# A nanobody against a DUF3006 domain protein

The starting design is a 124-residue nanobody that sits along a helix of its target, a DUF3006 domain-containing protein from *Psychrobacillus vulpis*. All structures and outcomes here are computed predictions, and nothing about binding has been measured.

Target sequence: MRKERSLVKWSKYTIDQFDKEIAVLLKYPEETEKLLLPRSQFNDTFQEGDIVHICKQNETYEIRQLKEETQHQKEKIQNLIEELKKNGGARHL

Starting nanobody: EVQLVESGGGLVQPGGSLRLSCAASGRLSRYGLLGWYRQAPGKGRELVAGIVISTGTIGYADSVKGRFTISRDNAKNTLYLQMNSLRPEDTAVYYCAFRDVAGRPSLGDSIYYWGQGTLVTVSS

The predicted pose of the binder on its target:
């Protein structure tokens, strides 16, 4: 009887927006699924654009920052910006 | 899945203007570059102008700086390219594309979503 293993499932989300009393989260990385949580679930260390791990247990959510993954994504975006500016449209295909 | 449809190409005289549009269907994630590419006969595709979604940073190829303007209408999910002071060497098939880097180990592992292209001919 191993049905209960599915209750401990972590999924990745990007914090899209804090809007008054609501946090809007988008499932990472496709951003095709939206999750709305109370703003109070997030302390002052969370920022828009952070990638987080979320697990629902019963009627509560556990939220953890994925600081390394957030930083890696920021570095990729910065490298994309540098690529865009350095070559002025160099071909990559 | 992202689908992109270009429009606005045509025949124009040197010095003329055209405005290209690209209607996107589906979600464009914040992890990528939305841009215009072009391919002249016998040449490879080159990036003409692009917008990094998450930051709004815009870049242009040197050959079009000061003449072309890229813009995006987020409400309509539409990308534009205003092309002014057109020259014969701007003749090409213009493609809208989204370069998706979400969840990829590096930029070399990007996934590209291409439109079908729209022909721009600049000739007397």
């Amino acid at each position: 009887m191993r049905k209960e293993r599915s209750l401990v499932k972590w999924s990745k989300y990007t914090i899209d927006q804090f809007d008054k009393e609501i946090a809007v989260l988008l499932k990472y990385p496709e951003e095709t699924e939206k999750l709305l949580l109370p703003r109070s679930q997030f302390n002052d260390t969370f920022q828009e654009g952070d990638i987080v791990h979320i697990c629902k247990q019963n009627e509560t959510y556990e939220i953890r920052q994925l600081k390394e993954e957030t930083q890696h994504q920021k570095e990729k975006i910065q490298n994309l910006i540098e690529e865009l500016k350095k070559n002025g449209g160099a071909r990559h295909l | 899945e992202v689908q992109l449809v270009e429009s606005g190409g045509g025949l124009v005289q040197p010095g003329g203007s055209l405005r290209l549009s690209c209607a996107a269907s589906g979600r464009l994630s914040r992890y990528g570059l939305l841009g215009w590419y072009r391919q002249a006969p016998g040449k490879g595709r080159e990036l003409v102008a692009g917008i990094v979604i998450s930051t709004g940073t815009i870049g242009y190829a040197d050959s079009v700086k000061g003449r072309f303007t890229i813009s995006r209408d987020n409400a309509k999910n539409t990308l534009y390219l205003q092309m002014n002071s057109l020259r014969p060497e701007d003749t090409a098939v213009y493609y809208c594309a989204f370069r998706d880097v979400a969840g990829r180990p590096s930029l070399g592992d990007s996934i590209y979503y291409w439109g079908q292209g729209t022909l721009v001919t600049v000739s007397s």

Residues are numbered sequentially along each chain, without an antibody numbering scheme. The binder's CDR1 uses Arg27 and Arg30 to engage the target's acidic Asp16 and Glu31. Binder Leu33 and CDR2 cover the helix's hydrophobic Leu80, Ile81 and Leu84, while CDR3 runs past its Lys76, Asn79 and Glu83. Framework residues meet the target's C-terminal tail.

Each step makes one or two replacements in the binder and is compared with the reference, the best design so far.

## Step 1: Leu33→Val

Leu33, in CDR1, rests against target Leu80 and Leu84. Shortening it to valine is predicted to be harmful. Valine keeps Leu80 but misses Leu84, and binder Val52 also loses Leu80. The smaller side chain probably leaves this hydrophobic patch underfilled.

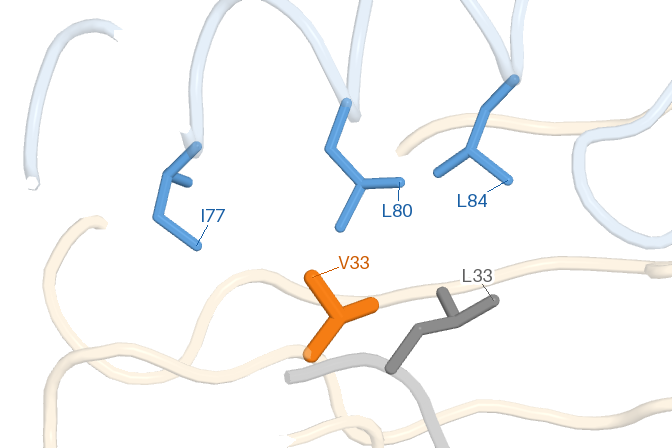
Leu33→Val beside target Ile77, Leu80 and Leu84, with the old side chain gray, the new one orange and target residues blue. Throughout, dashed lines are the polar contacts of just the one model drawn; the text counts only contacts that most of the models share.

## Step 2: Arg99→Thr and Leu107→Ile

Both positions lie in CDR3. Arg99 leans on target Leu80 and forms a salt bridge with Glu83, while Leu107 touches target Asn79 and Leu80. The prediction for the pair is harmful. Neither new residue holds a steady contact. Threonine lacks arginine's reach and charge, and isoleucine branches closer to the backbone than leucine, so either could be responsible.

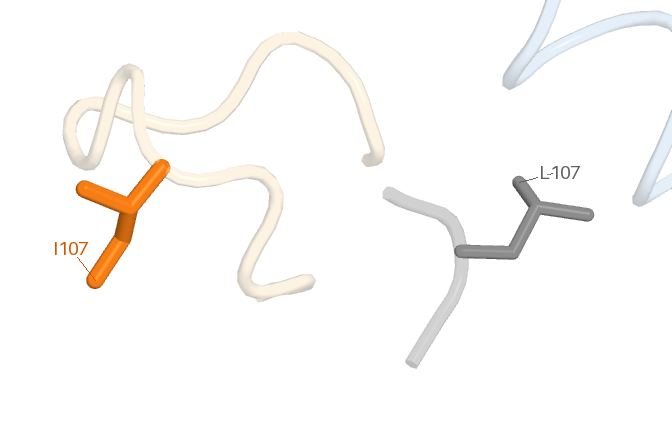
Leu107→Ile, with the old binder laid onto the new pose and no target residue near enough to draw.

## Step 3: Tyr31→Ala and Gly108→Arg

Tyr31, in CDR1, hydrogen-bonds to target Thr14 and lies against Tyr28 and Gln73. Gly108, in CDR3, has no lasting contact. Together the replacements are predicted to be helpful, and both enter the reference.

Ala31 nestles against target Gln73 and Ile77, while Arg108 finds no steady partner. Removing the ring may let CDR1 settle against the helix, though this step cannot separate the two effects.

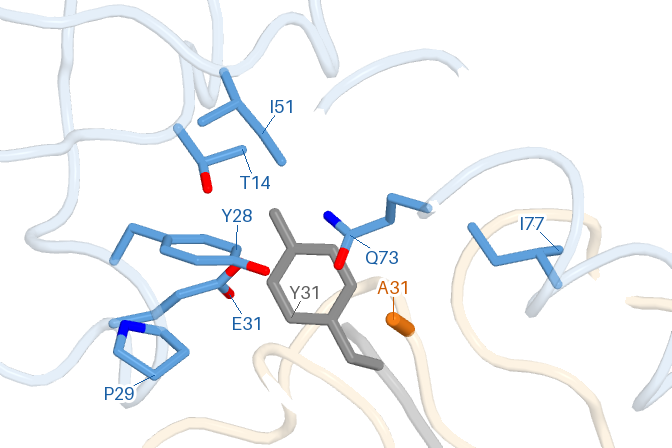
Tyr31→Ala among target residues including Thr14, Tyr28, Gln73 and Ile77.

## Step 4: Leu28→Thr and Arg99→Lys

Binder Leu28, in CDR1, only grazes target Glu31, whereas Arg99 engages target Leu80 and Glu83. This combination is predicted to be harmful. Lysine preserves both interactions, Thr28 makes no steady contact, and binder Leu107 slips off Leu80. These modest shifts do not clearly explain the result.

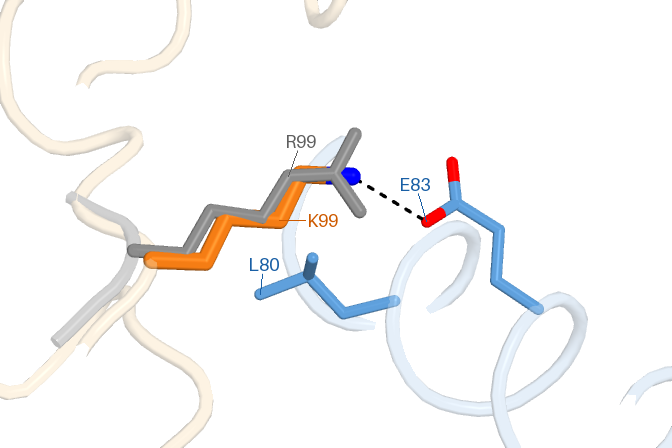
Arg99→Lys with target Leu80 and Glu83.

## Step 5: Ser54→Ala and Leu107→Gly

Ser54, in CDR2, brushes target Ile77, and Leu107 now spans target Lys76, Asn79, Leu80 and Glu83. A harmful effect is predicted. Ala54 settles onto Ile77, but Gly107 loses hold of the helix, and binder Arg27 and Arg30 give up polar links to target Glu31. Losing the leucine side chain may outweigh the small gain in CDR2.

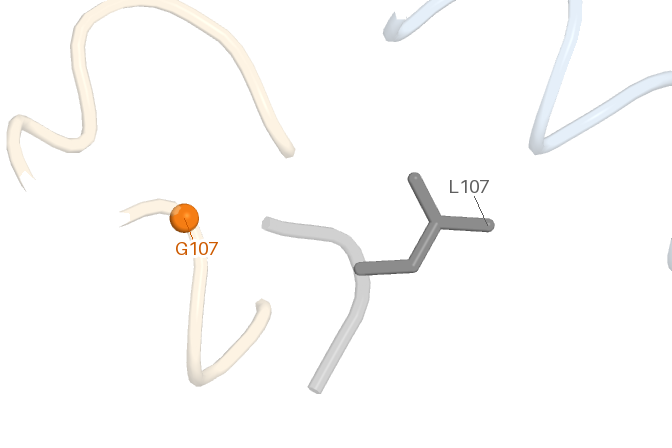
Leu107→Gly, with the old binder superposed on the new pose and no target residue within drawing range.

## Step 6: Ser29→Ala and Leu107→Asn

Binder Ser29, in CDR1, sits against target Glu31, and Leu107 covers the helix from Lys76 to Glu83. The pair is predicted to be helpful and is carried forward.

Ala29 hardly reaches Glu31. Asn107 lies against target Lys76 and hydrogen-bonds to its backbone, while binder Leu33 and Val52 regain Leu80. An amide may suit this polar flank of the helix, although the alanine could also contribute.

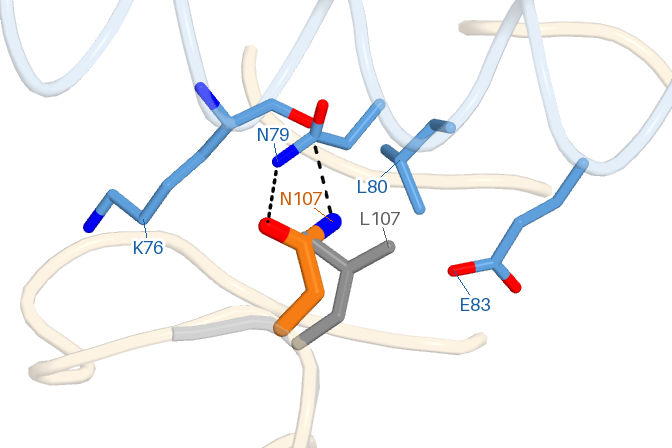
Leu107→Asn beside target Lys76, Asn79, Leu80 and Glu83.

## Step 7: Arg30→Gln

Arg30 forms a salt bridge with target Asp16 and a backbone hydrogen bond with Glu31. Glutamine here is predicted to be harmful. It makes neither bond and merely skims target Glu31 and Ile77, suggesting that this acidic site favors a long, positively charged side chain.

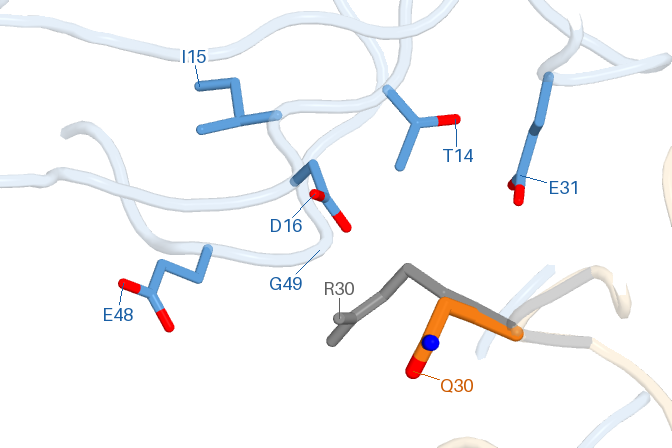
Arg30→Gln near target Thr14, Asp16 and Glu31.

## Step 8: Pro105→Ile

Pro105, in CDR3, hydrogen-bonds through its backbone to target His72. The replacement comes out as harmful in the prediction. That bond survives, but binder Arg30 loses its salt bridge with Asp16. Nothing local explains the result, although proline may help hold the loop's shape.

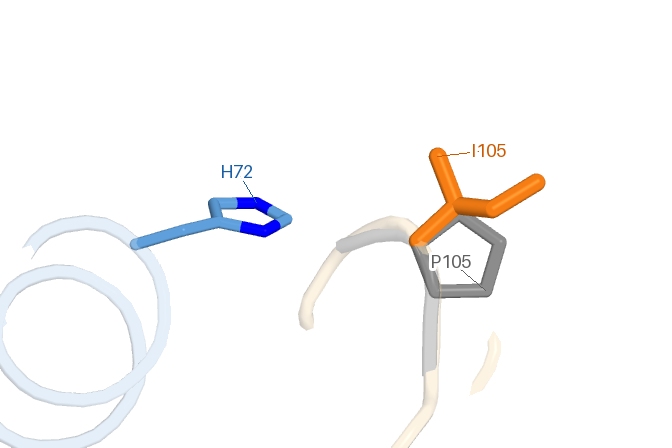
Pro105→Ile next to target His72.

## Step 9: Arg30→Thr and Asn107→Gly

Arg30 pairs with target Asp16 and bonds to Glu31, while Asn107 holds target Lys76. Replacing both is predicted to be very harmful. Thr30 hydrogen-bonds to Glu31 but cannot supply the salt bridge. Gly107 has no steady contact, and binder Pro105 loses target His72. Weakening CDR1 and CDR3 together probably accounts for the large effect.

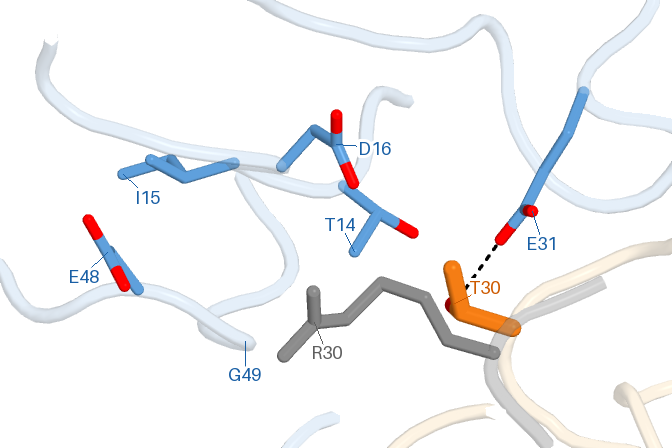
Arg30→Thr near target Thr14, Asp16 and Glu31.

## Step 10: Gly59→Tyr and Arg99→Gly

Gly59, in CDR2, lightly touches target Leu84. Arg99 engages target Leu80 and Glu83, though it also lies near the like-charged Arg91. The predicted effect is severely harmful. No reliable pose emerges, so new contacts cannot be assigned. Tyrosine may crowd the helix, glycine may remove a support, or both.

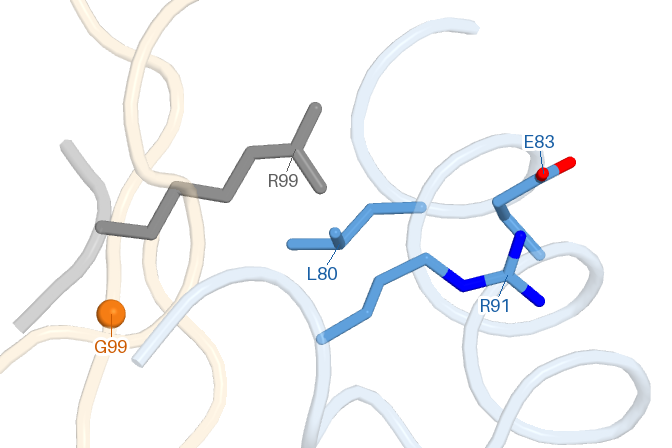
Arg99→Gly with target Leu80, Glu83 and Arg91.

## Step 11: Val52→Ile and Tyr112→Asp

Val52, in CDR2, contacts target Leu80 and Ile81. Tyr112, in CDR3, rests on the target's terminal Leu93. These replacements are predicted to be harmful together. Ile52 extends its reach to Leu84, but Asp112 leaves Leu93, and binder Arg99 loses Leu80. A carboxylate is a poor partner for leucine, making it the likelier cause.

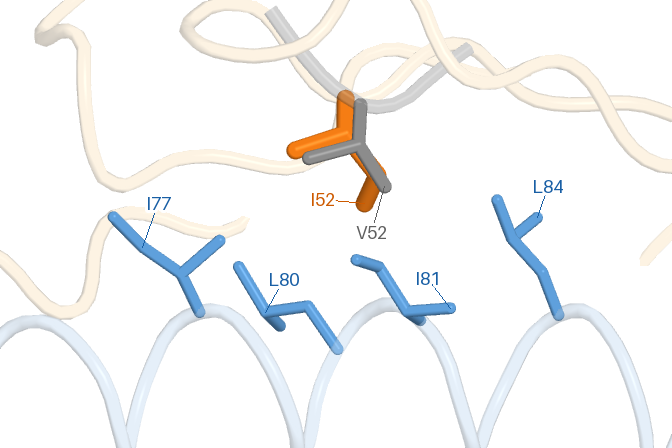
Val52→Ile against target Ile77, Leu80, Ile81 and Leu84.

## Step 12: Arg30→Lys and Asn107→Asp

Arg30 bonds to target Asp16 and Glu31, and Asn107 to the backbone of target Lys76. The prediction is strongly harmful. Lys30 hydrogen-bonds to the backbone of Asp16 without forming the salt bridge, and Asp107 scarcely meets Lys76.

Charge alone may be insufficient at position 30, where arginine offers a broader bonding group. Aspartate, for its part, lacks the amide with which asparagine can donate a hydrogen bond to a backbone carbonyl.

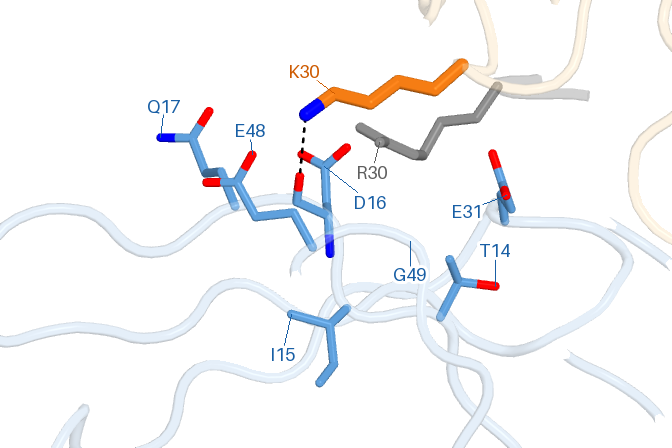
Arg30→Lys near target Asp16, Gln17 and Glu31.

## Step 13: Ala31→Tyr

Binder Ala31 lies against target Gln73 and Ile77. Restoring the original tyrosine is predicted to be harmful. The ring recovers its hydrogen bond to target Thr14 and touches Tyr28, Glu31 and Gln73, but Ile77 is lost. This isolated reversal supports a role for alanine in step 3, and suggests that a close fit matters more here than broader contact.

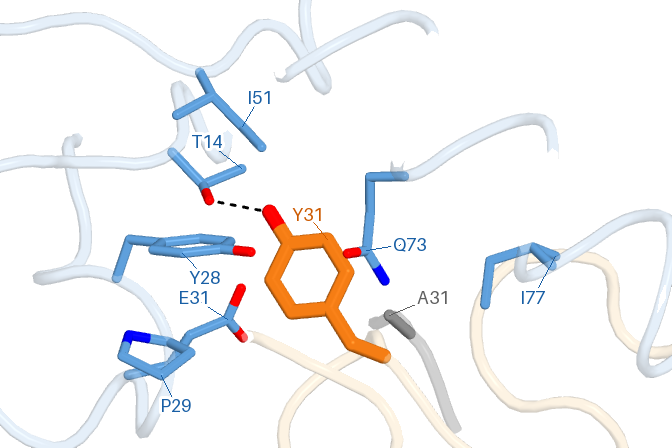
Ala31→Tyr among target residues including Thr14, Tyr28, Gln73 and Ile77.

## Step 14: Thr55→Ser

Thr55, in CDR2, sits on target Ile81. Serine is predicted to be harmful in its place. It retains only a glancing contact, probably because threonine's methyl group supplied the hydrophobic fit.

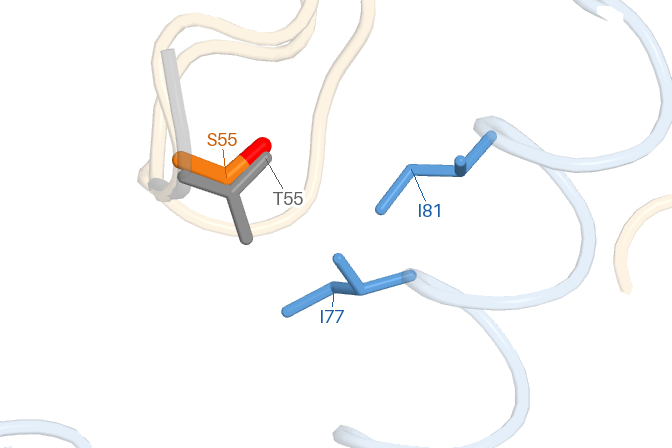
Thr55→Ser beside target Ile77 and Ile81.

## Step 15: Thr57→Asp and Ile58→Val

In CDR2, Thr57 contacts target Ile81, and Ile58 just reaches Leu84. The pair is predicted to be harmless but offers no clear gain, so the reference stands. Asp57 still lies against Ile81, and Val58 makes a backbone hydrogen bond with target Lys85. This edge of the interface seems tolerant, unless opposing effects cancel.

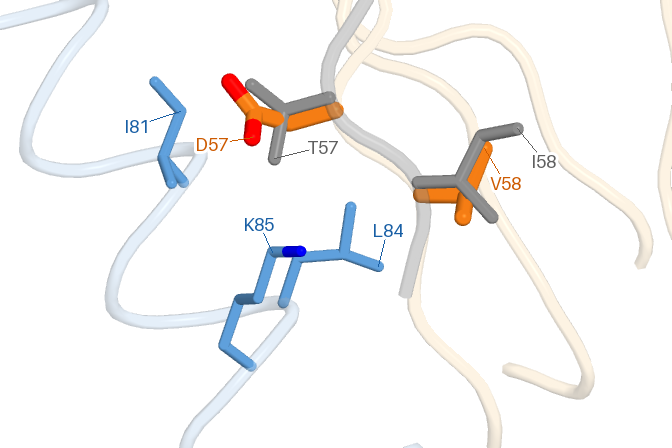
Thr57→Asp and Ile58→Val with target Ile81, Leu84 and Lys85.

## Step 16: Ala29→Arg and Ser54→Leu

Binder Ala29 and Ser54 make only faint contact with target Glu31 and Ile77, respectively. Enlarging both is predicted to be harmful. Arg29 hydrogen-bonds to the backbone of target Pro29 and lies against Glu31, while Leu54 meets Ile77. These added contacts leave the outcome unexplained.

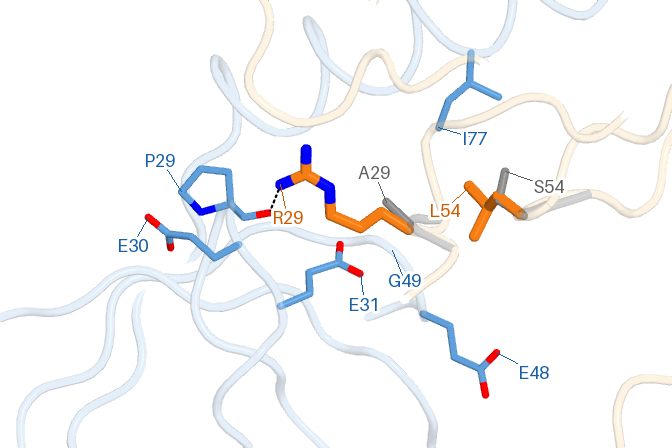
Ala29→Arg and Ser54→Leu near target Pro29, Glu30, Glu31 and Ile77.

## Step 17: Ala102→Ser

Ala102, in CDR3, sits loosely by target Pro29, Gln73 and Lys76. Serine is predicted to be helpful and joins the reference. It hydrogen-bonds to Gln73 and to the backbone of Pro29, while binder Arg27 shifts toward target Leu26 and Thr32. The hydroxyl probably satisfies nearby polar groups with little added bulk.

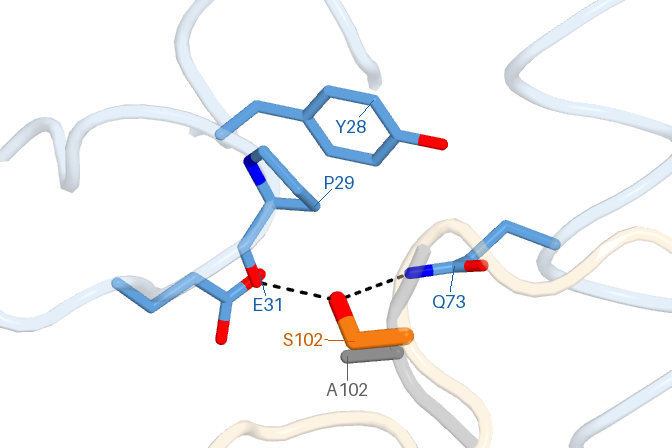
Ala102→Ser among target Tyr28, Pro29, Glu31 and Gln73.

## The resulting design

The design from step 17 is the best overall, with a confidently modelled interface and a large predicted improvement over the start. It carries Ser29→Ala, Tyr31→Ala, Ala102→Ser, Leu107→Asn and Gly108→Arg.

Final nanobody: EVQLVESGGGLVQPGGSLRLSCAASGRLARAGLLGWYRQAPGKGRELVAGIVISTGTIGYADSVKGRFTISRDNAKNTLYLQMNSLRPEDTAVYYCAFRDVSGRPSNRDSIYYWGQGTLVTVSS

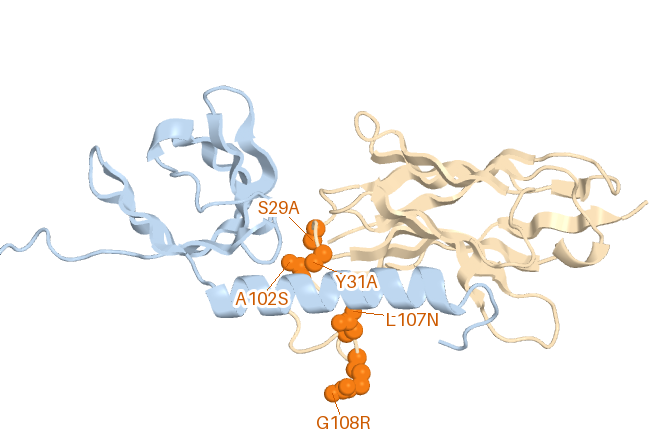
The whole final complex, with the target pale blue, the binder pale orange and side chains that differ from the start as orange spheres.

## What this target wants from a binder

At the target's acidic Asp16 and Glu31, the predictions favor arginine at binder position 30, accompanied by Arg27. Over the target's hydrophobic Ile77, Leu80, Ile81 and Leu84, they favor a small residue at binder position 31 and enough nonpolar bulk at 33 and 55, with Val52 alongside.

In CDR3, they favor proline at 105 and a small hydroxyl side chain at 102, between target Pro29 and Gln73. Paired replacements give less certain support to Asn107 by target Lys76 and Asn79, Arg99 by Glu83, and Tyr112 on Leu93.

The predictions argue against shortening binder Leu33 or Thr55, replacing Arg30, or placing tyrosine at 31. Glycine at 99 or 107 and aspartate at 107 or 112 also warrant caution. Extra contacts alone are a poor guide on this surface, where the favored side chains match their sites in both size and hydrogen bonding.